# Mutating a helical minibinder against an Actinomadura anti-sigma factor antagonist

The site on this Actinomadura anti-sigma factor antagonist posed a problem of mixed chemistry. Its largely helical surface set aliphatic and aromatic side chains, which favor burial, beside polar and basic ones, which need water or a hydrogen-bonding partner. A 68-residue minibinder faced both kinds with two helices.

Target sequence: MGFAPQIAGKSRSMAHTADPAASTPSIPPPRPAEGLHVDVGHRHGWTVLGLRGELDIATTPFLHRHVNDTMRTAAQQAIPPQVALDLTDLLLCDSSGLNLLIRAWKQITTIGGRLLLLNPRQHLRETLARTGLDRYLTIIAALPA

Starting binder: DKKKKLTKARKILSRLFHKLLEKFEESNDEDDEEEFDKLMNETLAMILEAFEEEEKEEKKKKRRRRKR

Here is the predicted structure of the unmutated complex.
Amino acid sequence: MGFAPQIAGKSRSMAHTADPAASTPSIPPPRPAEGLHVDVGHRHGWTVLGLRGELDIATTPFLHRHVNDTMRTAAQQAIPPQVALDLTDLLLCDSSGLNLLIRAWKQITTIGGRLLLLNPRQHLRETLARTGLDRYLTIIAALPA
Amino acid sequence: DKKKKLTKARKILSRLFHKLLEKFEESNDEDDEEEFDKLMNETLAMILEAFEEEEKEEKKKKRRRRKR
């Protein structure tokens, strides 16, 4: 009696088909000592990404991955993504960081979602105003109820 | 003066940046995505640097006036 191959269906997963990867990818988040930390939370139907550290060319890919994951989860649930970035502890955001915010905004709004910026610090708020990006990137102090 | 020229140039760049952003908002063209991203980032960086230079020139004027 050969075992029925009921296991095959479940392990058919993407054990990452390609790749032998000979080695475990070790990992790295963007460099912890200079990097960006992202906390993921959910409140009132919003996915809240809490940012701590710096948003620059070295760290924007990490944030972008979180945004993409959020969009994927929303798509799997057949709802538009509602994403809030909590910027209370974001200490630096240069032009690369701003460009990522613009791209995330377009990606999210193109599929009917919404992106909110919570509590940017004074310097970032002034930068958004001076560049006129506050016409596209909505700044708020608290999530809508 | 130098600050006035910087401000004028920065305003022109800001206008161009916002026209680029309007095109980006309307675009669904995947082929231009990388080029568009690069151009937007470079233009935005130039605008931010111009703001910084405007502030530096204003501070220099205050220091020079005090010394004179």
């Amino acid at each position: 009696m050969g075992f029925a191959p009921q296991i095959a269906g479940k392990s058919r997963s993407m054990a990452h088909t390609a790749d032998p990867a000979a080695s475990t990818p070790s990992i790295p988040p963007p460099r912890p000592a200079e990097g960006l930390h992202v906390d993921v939370g959910h409140r009132h139907g919003w996915t809240v990404l809490g940012l701590r550290g710096e948003l620059d060319i070295a760290t924007t890919p990490f944030l972008h991955r979180h945004v993409n994951d959020t969009m994927r989860t929303a798509a799997q649930q057949a709802i538009p993504p509602q994403v809030a970035l909590d910027l209370t502890d974001l200490l630096l955001c240069d032009s690369s960081g701003l460009n990522l915010l613009i791209r995330a905004w377009k990606q999210i709004t193109t599929i009917g979602g919404r992106l909110l910026l919570l509590n940017p610090r004074q310097h970032l708020r002034e930068t958004l105003a001076r560049t006129g990006l506050d016409r596209y990137l909505t700044i708020i102090a608290a999530l809508p109820a | 003066d130098k600050k006035k020229k910087l401000t004028k140039a920065r305003k022109i760049l800001s206008r161009l940046f916002h026209k680029l952003l309007e095109k980006f908002e309307e675009s669904n063209d995947e082929d231009d995505e990388e080029e568009f991203d690069k151009l937007m980032n470079e233009t935005l960086a130039m605008i931010l640097e111009a703001f910084e230079e405007e502030e530096k020139e204003e501070k220099k004027k205050k220091r020079r006036r005090r010394k004179r």

All structures and binding effects here were computed, not measured. Each step mutated the binder and was compared with the parent sequence, the best design up to that point.

## Step 1: H18Y and L44F

H18Y with L44F was predicted to impair binding severely. In the parent sequence, H18 in helix 1 hydrogen-bonded to the target's T131 backbone and R135, while L44 in helix 2 rested against target S95, L98 and T131. The variant could not be placed reliably. Both replacements were larger, so crowding was plausible at either position.

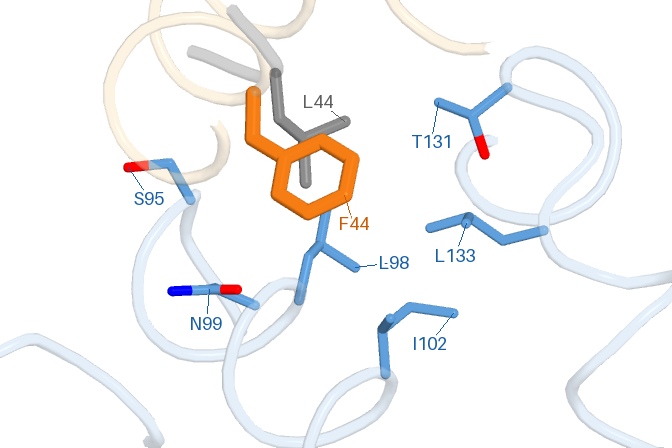
L44F near target S95, L98 and T131, with the old side chain gray, the new one orange and target residues blue. Here and below, any dashes link polar atoms that lie close in one sampled model; the text goes by what most predictions agree on, which may be fewer bonds.

## Step 2: L21Y and E25L

The L21Y and E25L variant scored below the parent sequence. Y21 extended the helix 1 contact from target Y136 to I102 and W105, but binder F24 lost I102. L25 stayed against target W105 and K106 without the backbone hydrogen bond that E25 had made to K106. The bulkier ring may have displaced neighboring contacts.

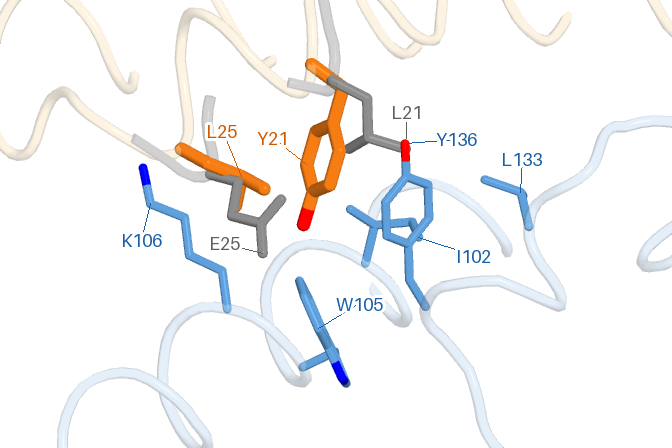
L21Y and E25L beside target I102, W105, K106 and Y136.

## Step 3: E25Q and F51E

Predicted binding was reduced by E25Q with F51E. Q25 kept target W105 but lost the backbone bond to K106. In helix 2, F51 had lain against target R130, and E51 added a salt bridge there and a hydrogen bond to T127. These gains may not have offset the missing ring, the lost bond or a new like-charge approach between binder R10 and target R130.

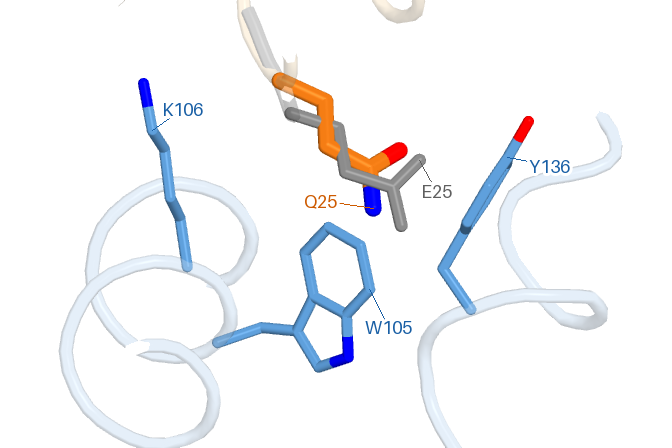
E25Q with target W105, K106 and Y136.

## Step 4: E33D and L44W

With E33D and L44W, the design ranked far lower. E33 in helix 2 had only grazed target R103, whereas L44 had sat within the interface. No trustworthy binding mode emerged. As in step 1, an aromatic ring may have been too large for position 44.

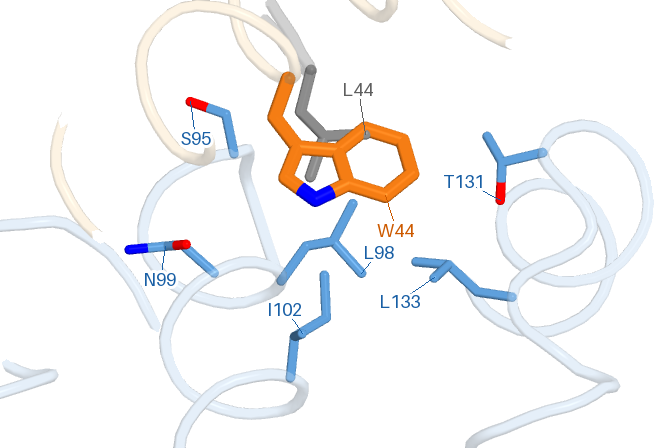
L44W among target S95, L98, T131 and L133.

## Step 5: L21R and A45G

L21R and A45G sharply reduced predicted binding. L21 had contacted target Y136, and A45 had brushed target S95. The variant's placement was uncertain, but arginine would bring charge to a nonpolar contact, and glycine could loosen helix 2.

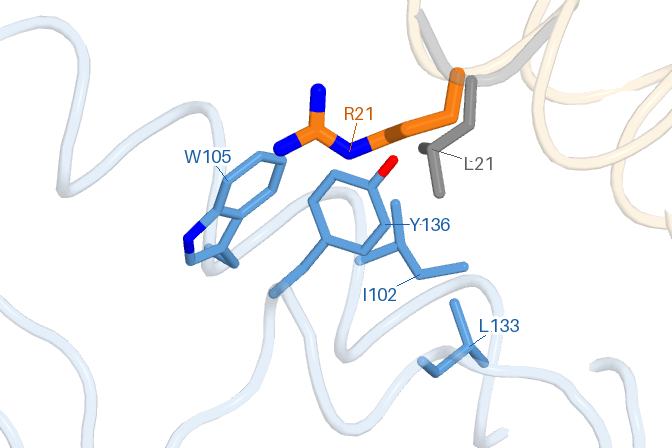
L21R, laid onto the earlier design's pose, near target I102, W105, L133 and Y136.

## Step 6: E33M and M40I

E33M together with M40I was predicted to improve binding. M40 in helix 2 had scarcely reached target N99, whereas I40 met target I102, a suitable partner for a branched hydrocarbon. M33 made no lasting contact. Binder L21, F24 and E25 gained target L133, W105 and Y136, respectively, although H18 lost T131 and G132. Broader nonpolar contact may have explained the gain, and both mutations entered the parent sequence.

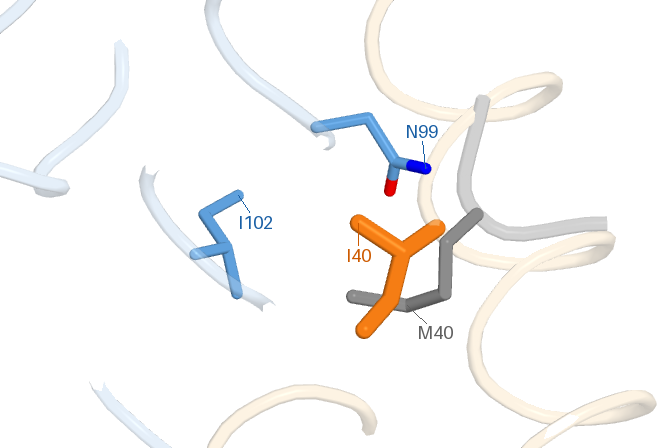
M40I beside target N99 and I102.

## Step 7: R10E and F51I

The pair R10E and F51I ranked lower. R10 in helix 1 had lacked a stable partner, while E10 formed a salt bridge with target R130. Binder E54 replaced E55 in another bridge to that arginine. I51 still touched R130, but perhaps covered it less well than a flat ring.

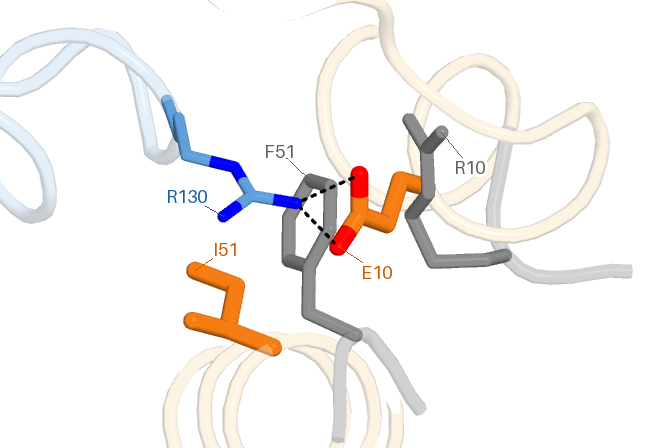
F51I and R10E around target R130.

## Step 8: F24Y and E55Q

Predicted binding was essentially unchanged by F24Y and E55Q, so the parent sequence stayed. Y24 preserved the helix 1 contacts with target I102, W105 and K106, including the backbone hydrogen bond. Q55 in helix 2 gave up the salt bridge to target R130, suggesting that this bridge was dispensable.

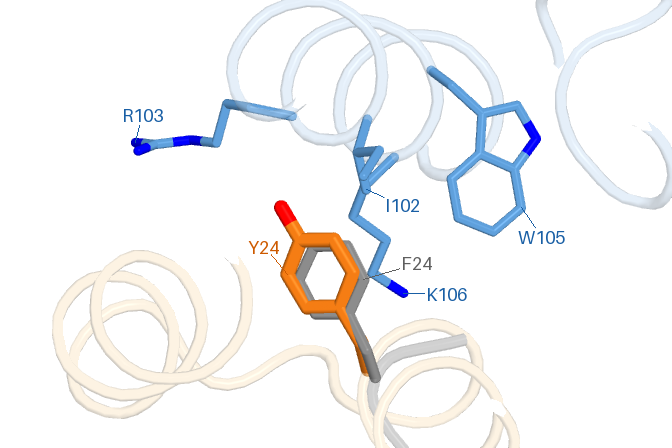
F24Y against target I102, R103, W105 and K106.

## Step 9: E25D and E55W

Combining E25D with E55W gave a design that scored far below the parent sequence. The shorter D25 retained target W105 and K106 but no longer reached Y136. W55 traded the bridge to target R130 for contacts with Q122, H123 and E126, while binder R10 approached R130. Lost reach and charge repulsion could both have contributed.

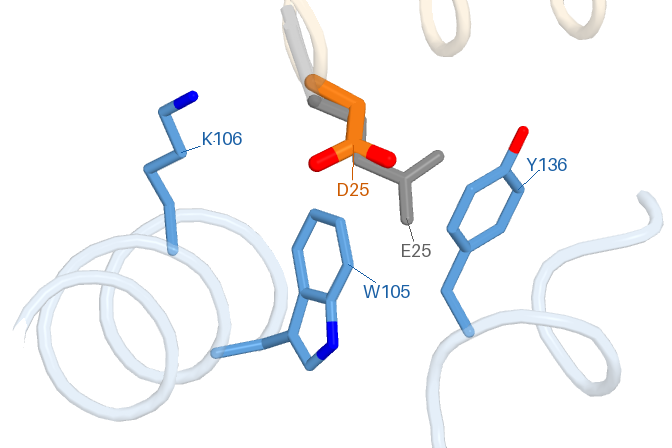
D25 from the E25D mutation, with target W105, K106 and Y136.

## Step 10: E25Q and E26F

E25Q with E26F was predicted to impair binding. Q25 kept target W105 and the backbone bond to K106 but lost Y136, and binder L21 lost target L133. Position 26 in helix 1 only skimmed K106 with either residue. Glutamine matches glutamate in length, so charge may have mattered beside this lysine.

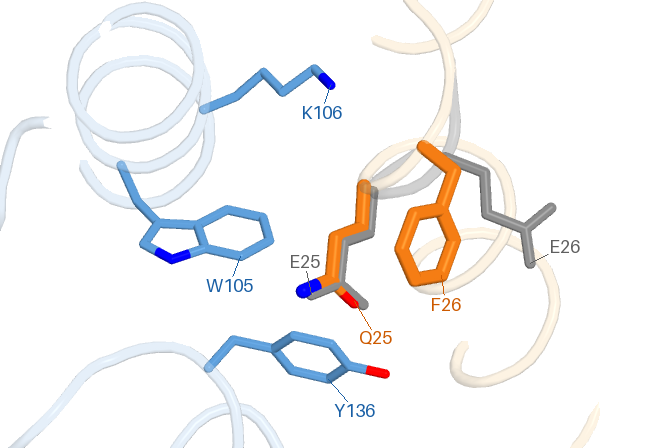
E25Q near target W105, K106 and Y136.

## Step 11: F24Q and N41T

After F24Q and N41T, predicted binding was greatly reduced. Q24 still touched target K106 and hydrogen-bonded to T110, but left I102 and W105. Binder E25 also lost W105, and both residues lost their backbone bonds to K106. In helix 2, T41 added a hydrogen bond to the existing contact with target N99. The new polar bonds apparently could not replace the aromatic packing.

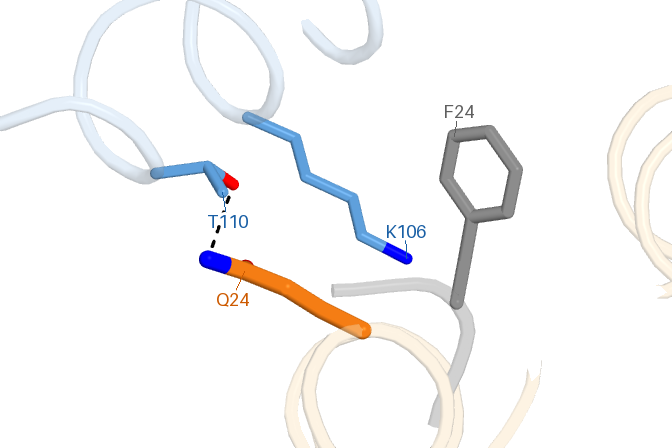
F24Q with target K106 and T110, the old binder laid onto the new pose.

## Step 12: L44R and I47V

The L44R and I47V design ranked much lower. L44 had nestled against target L98, T131 and L133, with I47 in helix 2 at the edge of T131. The variant had no dependable pose. Arginine, like the earlier aromatics, was probably too large for position 44, and it would also bury a charge.

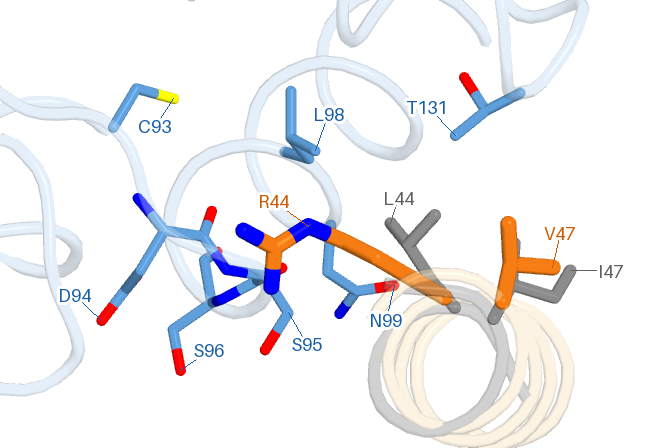
L44R and I47V, laid onto the earlier design's pose, near target S95, L98, N99 and T131.

## Step 13: D37L and N41G

D37L with N41G scored above the parent sequence. D37 had hydrogen-bonded to target N99, and N41 had leaned against it. Now both helix 2 positions bonded to N99 through their backbones, and L37 lay along target R103. Binder M33 reached target R103 and Q107, and H18 regained the T131 backbone. Glycine may have let the helix approach more closely while leucine covered the arginine's hydrocarbon stem. Both mutations were carried forward, their separate contributions unknown.

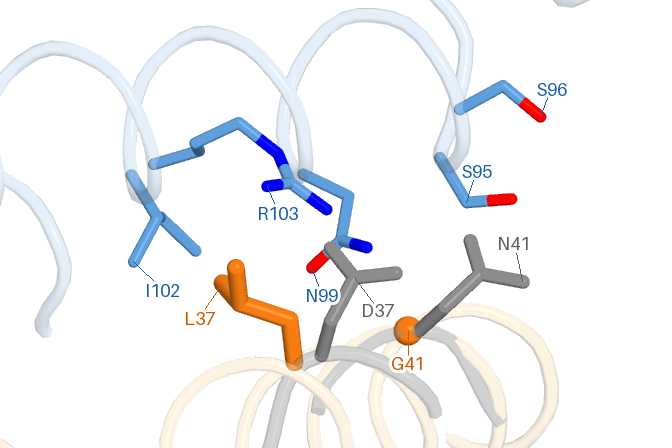
D37L and N41G facing target S95, N99, I102 and R103.

## Step 14: F51I and E55N

Predicted binding was reduced with F51I and E55N. I51 remained against target R130, but N55 kept only a glancing contact in place of the salt bridge, and binder M33 lost target R103. Because step 8 had tolerated losing the bridge, the missing ring seemed the likelier cause.

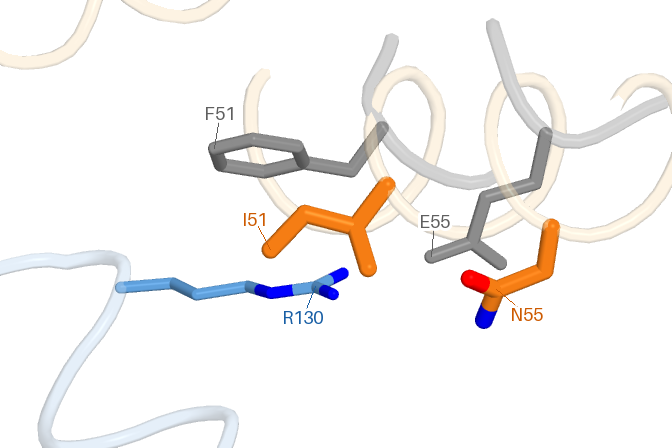
F51I and E55N beside target R130.

## Step 15: R10E and S14F

R10E and S14F left predicted binding about the same and were not kept. Neither helix 1 position had had a steady partner. E10 found none, and F14 only brushed target R130 and T131. Binder F17 and F51 gained T131 while L44 lost it, and M33 lost target R103 and Q107, so gains and losses may have balanced.

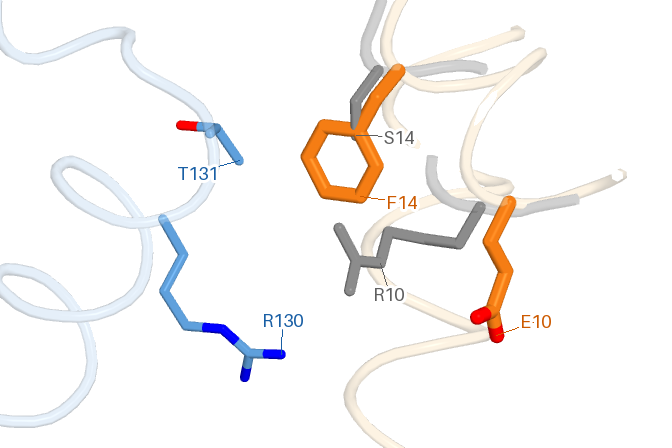
S14F and R10E near target R130 and T131.

## Step 16: L48V and F51I

Together, L48V and F51I were predicted to impair binding strongly. In helix 2, V48 touched target T127 instead of S95, and I51 scarcely reached target R130. Binder L21 and M33 also lost target L133 and R103. Two smaller, β-branched side chains probably left this end of the interface underfilled.

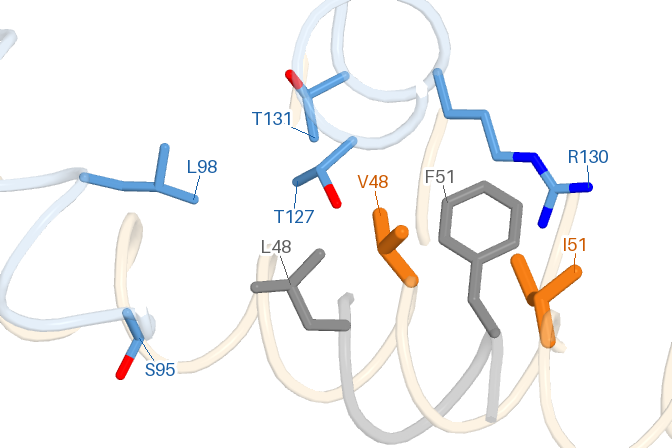
L48V and F51I with target S95, L98, T127, R130 and T131.

## Step 17: R10E and L48V

The variant carrying R10E and L48V scored below the parent sequence. E10 again had no stable partner. Where L48 had rested against target S95, V48 made only faint contact with S95, L98 and T127. Since R10E had been tolerated in step 15, valine's shorter reach was the more plausible cause.

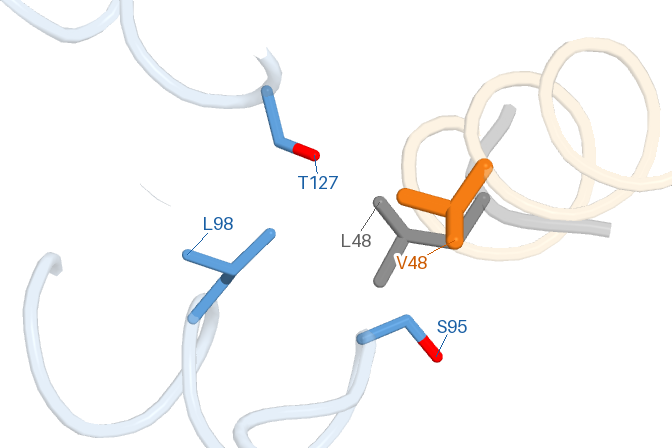
L48V near target S95, L98 and T127, the old binder laid onto the new pose.

## Step 18: S14F and F51I

S14F paired with F51I ranked lower. F14 grazed target R130 and I51 stayed against it, while binder M33 lost target R103 and Q107 and L44 lost T131. Step 15 had tolerated S14F and those same losses, again suggesting a preference for the ring at position 51.

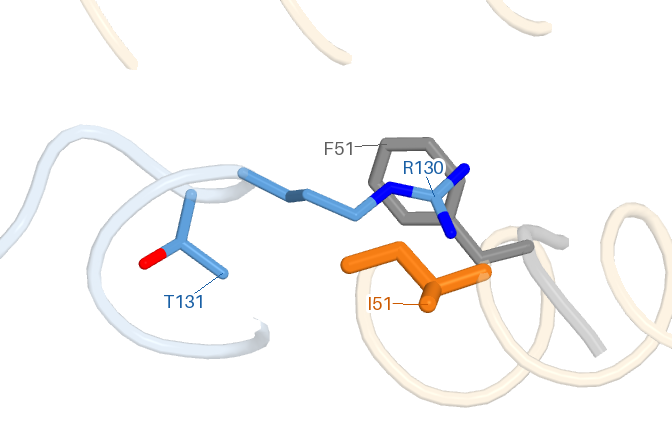
F51I next to target R130 and T131.

## What the predictions favored

The best design came from step 13 and carried E33M, D37L, M40I and N41G. It ranked far higher than the starting binder, and its interface was modelled with confidence.

Final binder: DKKKKLTKARKILSRLFHKLLEKFEESNDEDDMEEFLKLIGETLAMILEAFEEEEKEEKKKKRRRRKR

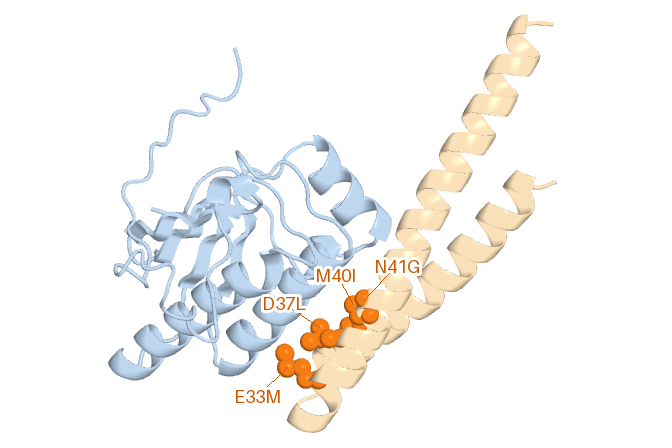
The final complex, with the target pale blue, the binder pale orange and side chains that differ from the start as orange spheres.

Because mutations came in pairs, preferences at single positions remained inferences. On helix 1, the predictions favored nonpolar F17 and L21 against target L133 and Y136, an aromatic residue at 24 against target I102, W105 and K106, and glutamate at 25. H18 bonded to the target's T131 backbone, and the backbones of binder residues 24, 25 and 27 bonded to target K106.

On helix 2, they favored nonpolar residues at 33 and 37 along target R103, beside the salt bridge from binder E34, and glycine at 41 facing target N99. I40 accompanied a gain, although its contact with target I102 was not evident in the final interface. Leucine suited position 44 against target L98, T131 and L133, and position 48 against S95. Phenylalanine at 51 appeared to matter more at target R130 than the salt bridge from E55.

The predictions argued against bulk or positive charge at 21 and 44, shorter branched side chains at 48 and 51, and trading an aromatic contact for extra polar bonds.